# Tuning a minibinder against ribosome-binding factor A

The target was ribosome-binding factor A from Bacteria candidate phyla: MATEQRVKRINELLKRQIGQTILEEVDFPKNILVTVSGVETSQDVTHCKVSIAVFPASETKNALAILQKFIYPIQKLVNKSLRMRPVPQIRFVEEKDMALAQRVEAILENIKIEEE

The starting minibinder was: SEEERKKLLEKLQNLLYKLQKIALKYLKGKKKEKIKEIFKNMSKELRKLMKSDKALEEAIKIVRTALFAVENAKNQ

Predicted starting complex, target first:
């Protein structure tokens, strides 16, 4: 079982690499943007849940279907880009609902980061 | 309240513009042009939403997706 600190670092690493891979290497229909919003890796580091955010939001189910159809190529690309072994098995999910206030506050924090 | 909603929507418009500029710094090649066009569509949709009572939740989703695009594009 990995420590809490190690799992957090794995989540950040996976979010960065999976997000870059999806953005740059996976083809989606015209005018659809798919992004990785978060990663939750199991404590035994065997699987991870990858949350996606999609524009337009009406295309979210379509985006998930495409990601599932290409899961093996996507997994292979991610495996090649990471030094860790084993690389957790990826499962894509829609981003969970958050309270409106939490979503607003997260956006405002990013405004502050940009001003720095 | 309507005043608070309007103020938040204006902040979201400004943030989306900033996010577009940042994304263009990190994106290269063929994906850059595709994503640039999507940001234009995001901006267009956000302006349409300012005229609707349902606007806030959808506007927040648009800007959050743009934020994640920037985060995914950054080299860390």

Every structure and every effect on binding described here was a computational prediction, not a measurement.

## Helices 2 and 3 and the target's sheet

The first variant was F68W/E71R/N72L, in binder helix 3. F68 lay against target T35, S37 and A53, E71 formed a salt bridge with target K15, and N72 touched target G19 and hydrogen-bonded to the target's V36 backbone. It ranked far worse than the starting design and could not be placed reliably on the target. Added bulk, charge reversal or the missing amide could each have been responsible.

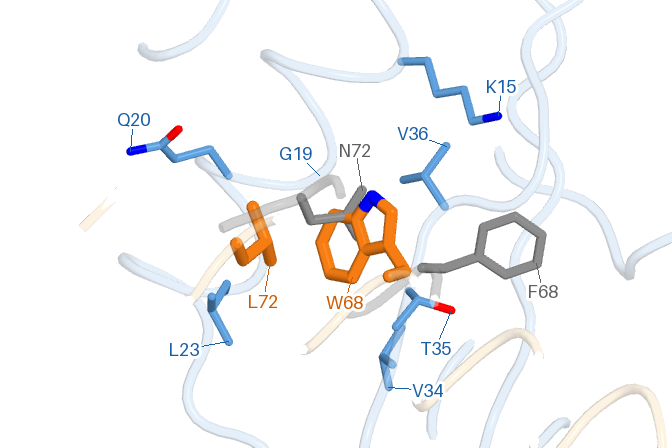
F68W and N72L near target K15, G19, T35 and V36, with old side chains in gray, new ones in orange and target residues in blue. Dashes in these pictures mark polar contacts in a single prediction; some don't hold up in repeat predictions, and the text doesn't count them.

M42V shortened a helix 2 side chain that rested on target F55. Predicted binding was sharply reduced, and no dependable binding mode emerged. Valine probably lacked the reach to cover the aromatic ring, and its branched shape also suits helices less well.

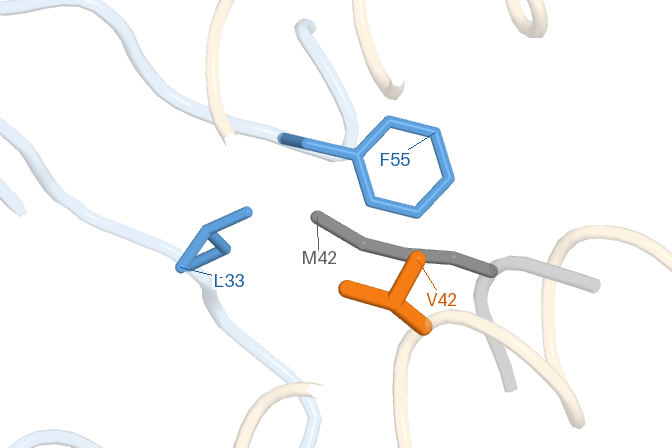
M42V beside target L33 and F55.

## Helix 1 and the target's C-terminal helix

L8K replaced a leucine that contacted target V104. This variant ranked better and became the parent sequence. Binder K8 and L12 both met target L108, while binder E57 lost its salt bridge to target R103. Lysine may have suited this spot because its long stem can pack while its charged tip stays hydrated.

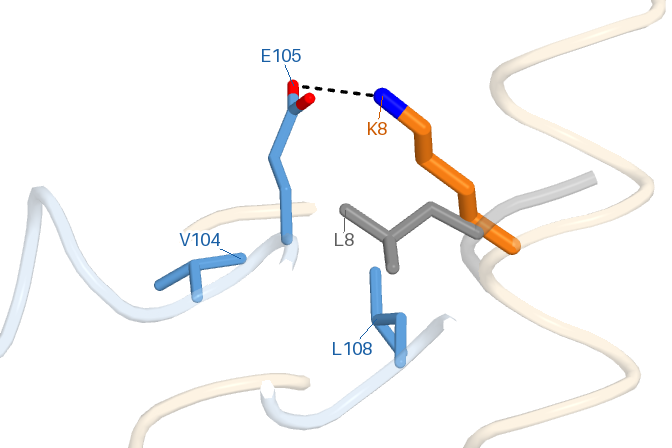
L8K with target V104, E105 and L108.

## The sheet and its neighboring loop

In F68N/A69M, the original phenylalanine covered target T35, S37, A53 and L100, while the alanine only grazed target L23, L33 and T35. The pair ranked far lower than the parent sequence. N68 hydrogen-bonded to target T35 and M69 pressed against the alanine's former neighbors, but the binder shifted, and its I35 left target L23. Neither mutation could be blamed individually.

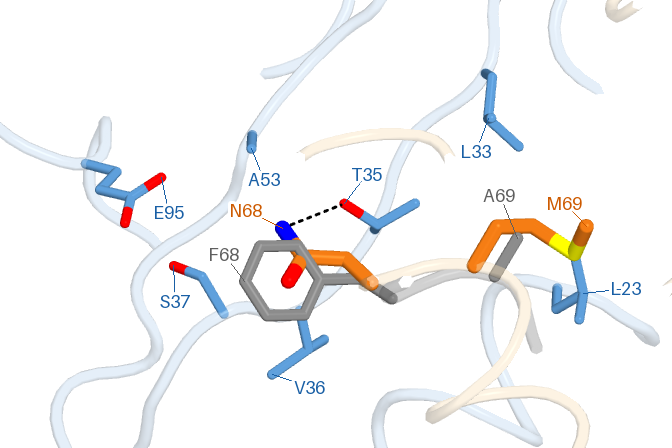
F68N and A69M among target L23, L33, T35 and S37.

K31L/A69M/N72Q combined the same methionine with changes at two polar sites. K31 had touched target E24, bonded to the target's V26 backbone and paired with target D27, while N72 had engaged target G19, L23 and V36. The result was a much poorer predicted binder with no trustworthy placement. Disturbing both backbone hydrogen bonds at once was one plausible cause.

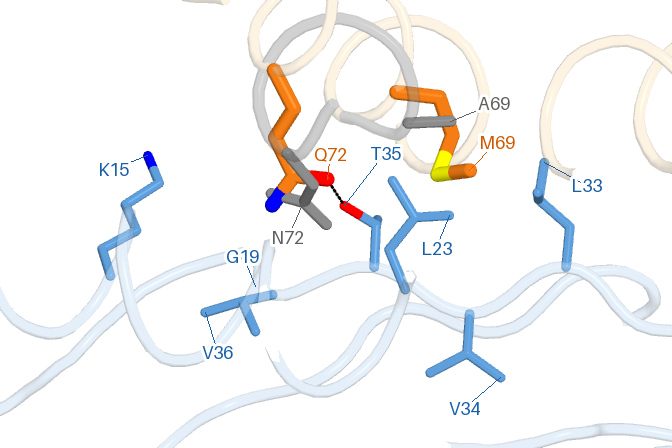
N72Q and A69M near target G19, L23, L33 and V36.

K34R exchanged a lysine that hydrogen-bonded to the backbone of target F28. Predicted binding was essentially unchanged, and the lysine stayed. Arginine only brushed target F28, P29 and K30, suggesting that the original bond contributed little.

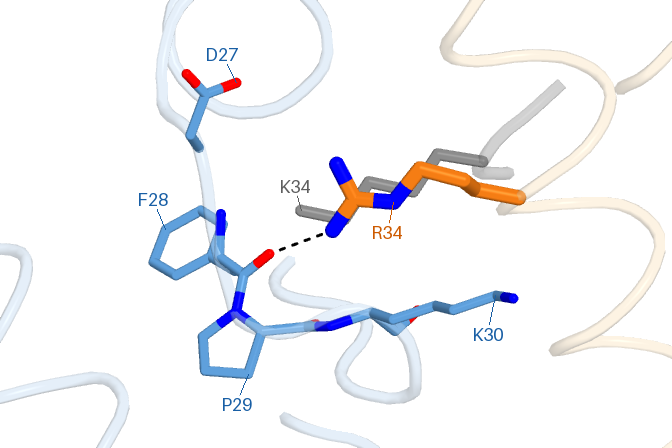
K34R beside target D27, F28, P29 and K30.

L19M/I38N/N75R altered all three binder helices. L19 had contacted target I113, I38 target N31, L33 and F55, and N75 target Q20. The variant ranked worse. M19 had no lasting partner, N38 retained only target L33, and R75 formed a salt bridge with target E24. The new charge pair perhaps failed to offset putting a polar group on a hydrophobic patch.

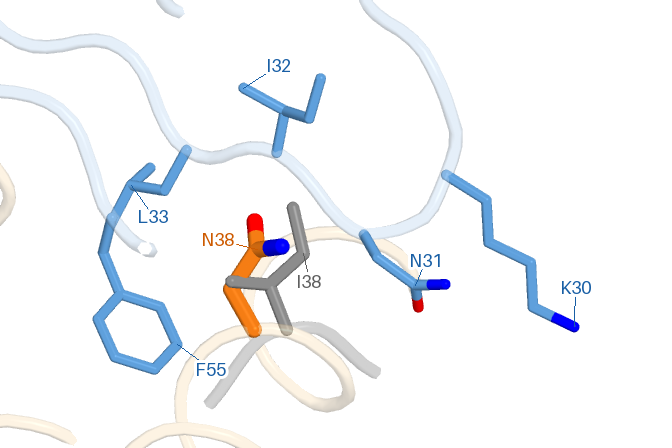
I38N with target N31, L33 and F55.

Next came R64G/T65V/F68N. R64 had paired with target E95 and touched target L100, T65 had leaned on target F55, and F68 still covered the sheet around target T35. This combination ranked higher and was carried forward. V65 nestled against target L33, A53, V54 and F55, N68 hydrogen-bonded to target T35 and R103, and G64 made little contact. Swapping threonine's hydroxyl for a methyl plausibly suited the nonpolar patch, and glycine may have made room, though the credit could not be divided. F68N had fared very differently alongside A69M, so its companions mattered.

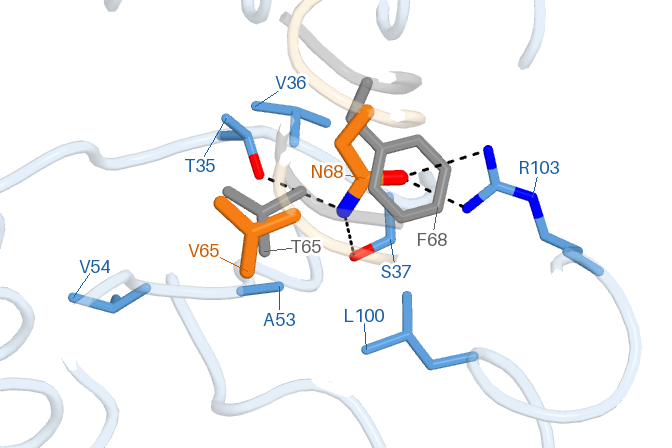
F68N and T65V with target T35, S37, A53, V54 and R103.

K28R/I38Y/G64V changed the isoleucine on target N31, L33 and F55, plus two marginal contacts: K28 near target E24, and G64 near target L100 and V104. It was predicted to destabilize the complex severely. Y38 bonded to the backbone of target I32 but left target F55, V64 met target L100, and R28 found no stable partner. Binder K8 and L15 also came off target L108, so the larger side chains may have disturbed the overall fit.

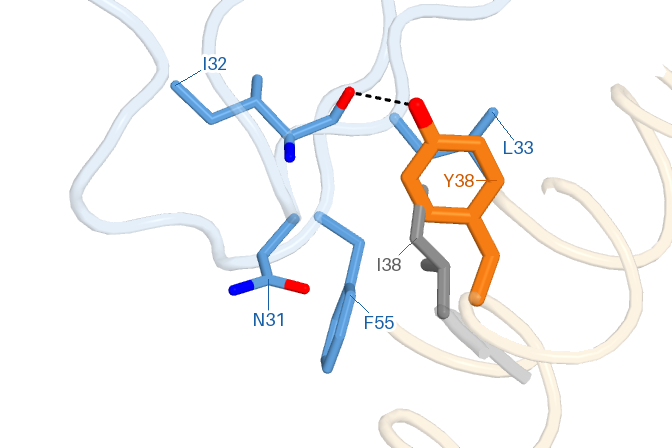
I38Y beside target N31, I32, L33 and F55.

## The start of helix 3 and the target's loops

In L56V/K61H, the leucine had no persistent target contact, and the lysine formed a salt bridge with target D97. Predicted binding was improved, making this the new parent sequence. V56 remained unengaged, whereas H61 hydrogen-bonded to the backbone of target V54 and touched target A57. The compact ring may have anchored helix 3 beside the hydrophobic patch better than a flexible charge pair could.

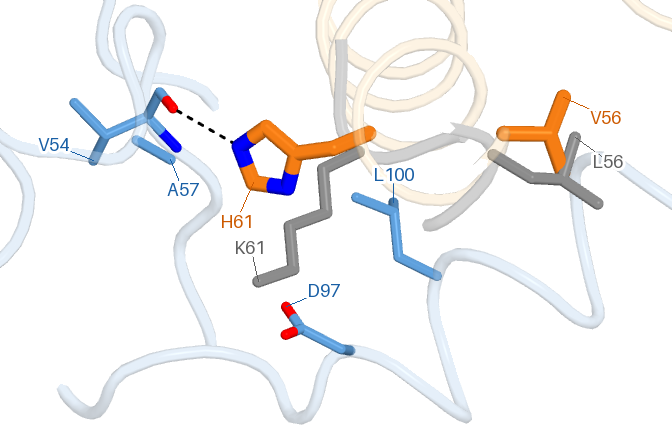
K61H and L56V with target V54, A57, D97 and L100.

N14I/K34R replaced an asparagine with no regular partner and a lysine that now only skimmed target F28. It ranked about level with the parent sequence and was set aside. I14 made no steady contact either. R34 bonded to the backbone of target I32, but binder K31 lost its bond to target V26, possibly an even trade.

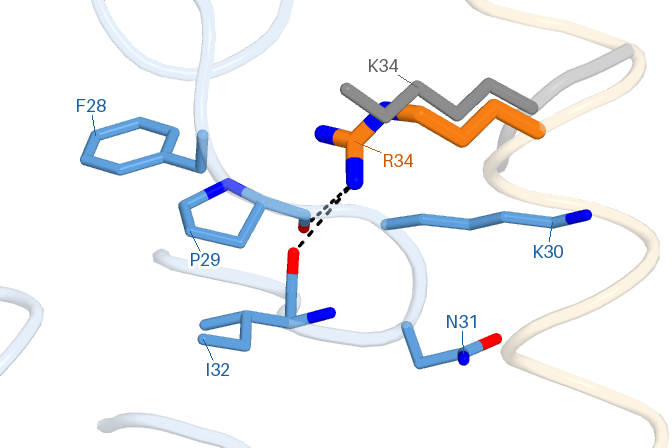
K34R near target F28, P29, K30, N31 and I32.

K34R was then tested alone, again replacing that light contact with target F28. The ranking hardly moved. Arginine bonded to the backbones of target P29 and I32, but such bonds on an exposed loop probably gained little over bonds to water.

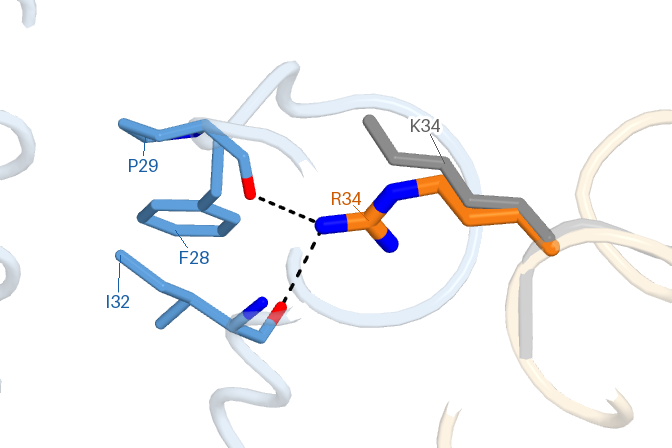
K34R with target F28, P29 and I32.

H61K reverted the histidine that engaged target V54 and A57, leaving binder V56 in place. Predicted binding was reduced. Lysine returned to target D97, and binder N68 lost its hydrogen bond to target S37. This isolated histidine as the preferred residue and suggested that it had driven the earlier gain.

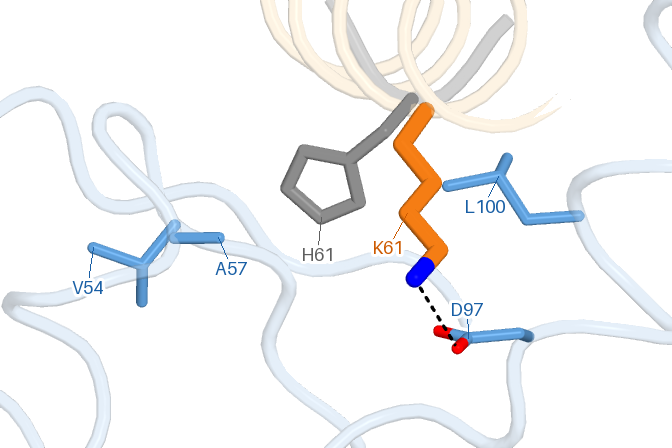
H61K with target V54, A57, D97 and L100.

## The end of helix 3

N14I/S52A/N72E changed two residues without steady target contacts, along with the asparagine that sat on target G19 and bonded to the target's V36 backbone. The variant ranked lower. I14 reached target I111, A52 stayed free, and E72 kept a backbone bond while touching target G19 and T35. Binder H61 lost target A57 and binder L27 lost target L23, but the contacts pointed to no single cause.

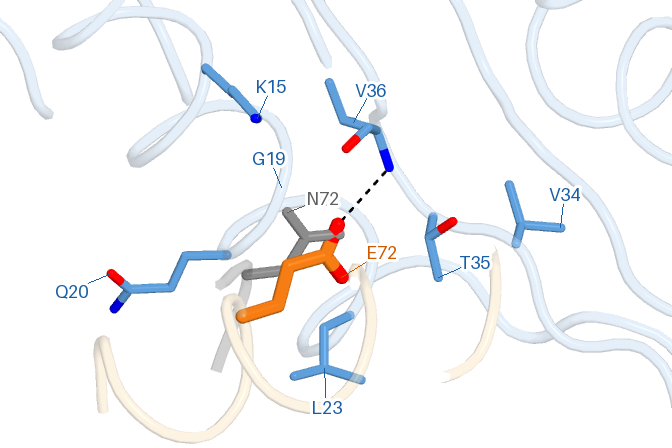
N72E near target G19, Q20, T35 and V36.

A69M/N72E replaced that same asparagine and the alanine lying just within reach of target L23 and T35. Predicted binding was about the same. M69 contacted target L23 and L33, and E72 bonded to target V36 and, through its own backbone, Q20. Losses elsewhere, including the salt bridge from binder K31 to target D27, may have cancelled these gains. Both mutations had appeared in poorer variants, so their tolerance seemed to depend on context.

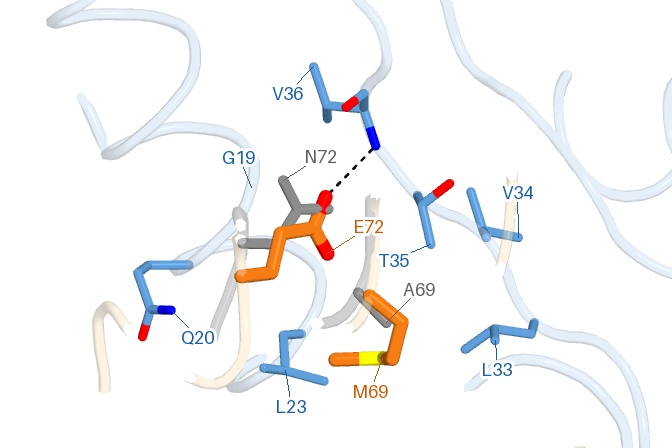
N72E and A69M among target G19, Q20, L23, L33 and V36.

E71Y/Q76T removed a glutamate paired with target K15 and R103, and a terminal glutamine that grazed target Q20. The ranking held roughly steady. Y71 found no consistent partner and T76 remained marginal, implying that those salt bridges were dispensable here.

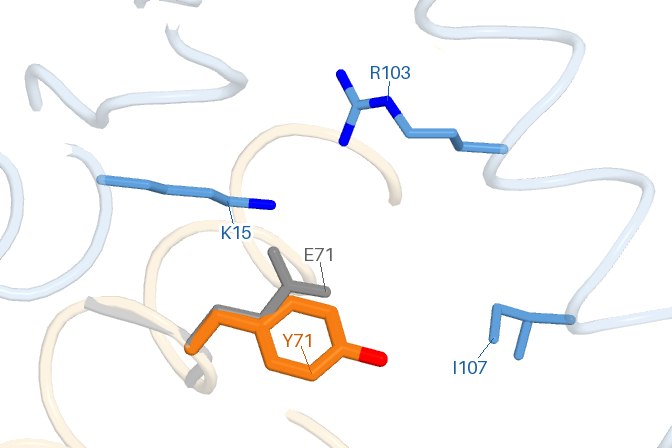
E71Y with target K15, R103 and I107.

## Helix 1, the following loop and the rim

In L12Y/L27N/G29R, L12 had rested on target L108 and L27 on target L23, while G29 scarcely reached target E24. This was a poorer predicted binder. Y12 kept its contact, added target V104 and hydrogen-bonded to target E105, but N27 nearly let go and R29 had no stable partner. Binder K31 also lost target V26 and D27, so a loosened loop may have outweighed the tyrosine's additions.

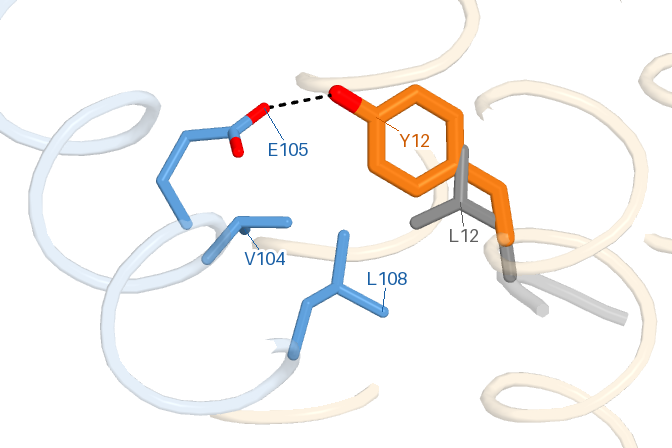
L12Y beside target V104, E105 and L108.

E10K/K34R/N75F changed an unengaged glutamate, the lysine near target F28, and an asparagine that touched target R16 and bonded to target Q20. Predicted binding was effectively unchanged. K10 stayed unengaged, F75 kept only target R16, and R34 bonded along the backbone of target F28, P29, K30 and I32. Once more, extra bonds to this loop appeared to add little.

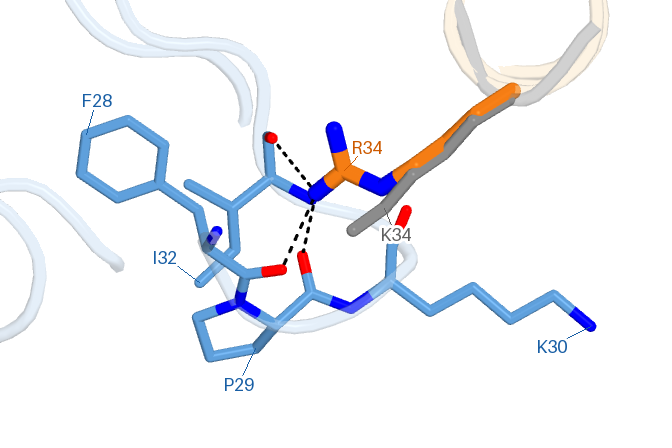
K34R alongside target F28, P29, K30 and I32.

G29D put an acid in place of the loop glycine that brushed target E24. It ranked on a par with the parent sequence. D29 made no lasting contact, presumably leaving its charge in solvent, while binder K28 gained packing and a backbone hydrogen bond with target E24.

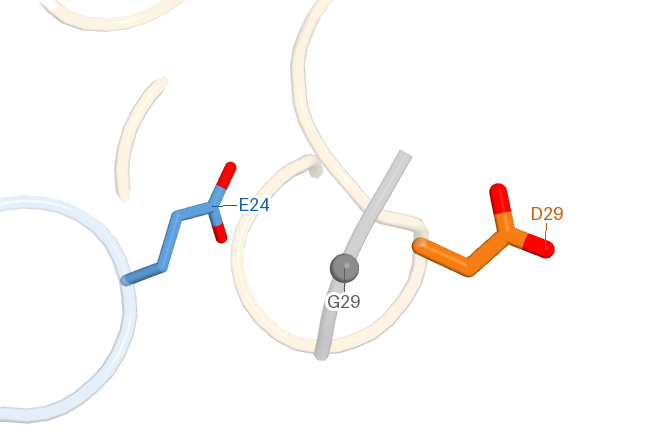
G29D near target E24.

## What this target wants from a binder

The best design carried L8K/L56V/K61H/R64G/T65V/F68N and ranked far better than the start, with a confidently predicted interface.

Its sequence was: SEEERKKKLEKLQNLLYKLQKIALKYLKGKKKEKIKEIFKNMSKELRKLMKSDKAVEEAIHIVGVALNAVENAKNQ

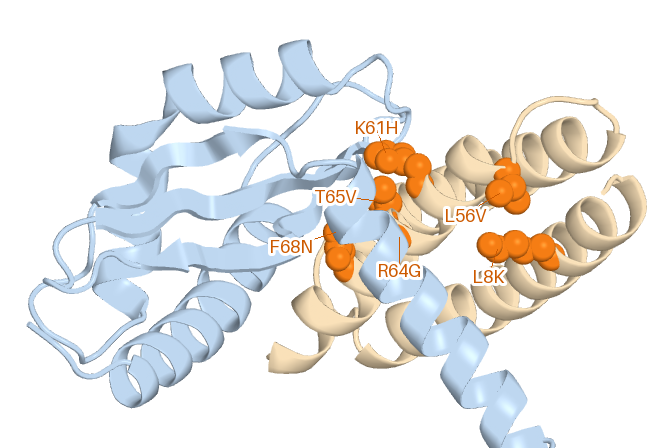
The final complex, with the target in pale blue, the binder in pale orange and side chains that differ from the start as orange spheres.

The predictions favored close hydrophobic coverage of target L33 and F55, supplied by binder I35, I38, F39, M42, I62 and V65. Methionine at 42 had the clearest individual support. Around that patch they favored compact hydrogen-bonding groups: H61 at the backbone of target V54, N68 at target T35, S37 and R103, and N72 at the backbone of target V36. Of these, only the histidine was tested alone, and N68 was adopted together with G64 and V65.

On one flank, lysine was preferred to leucine at binder position 8, where it finally paired with target E105, while binder L12 and L15 covered target L108. On the other, the best design kept L27 on target L23 and K31 on target V26 and D27.

The predictions argued against shortening binder M42 to valine or restoring lysine at 61. With less certainty, because other mutations came along, they disfavored a polar or bulky aromatic residue at 38 and the loss of L27 or K31. Changes at binder positions 29, 34, 71 and 75 could be tolerated but brought no predicted gain, even when they added hydrogen bonds.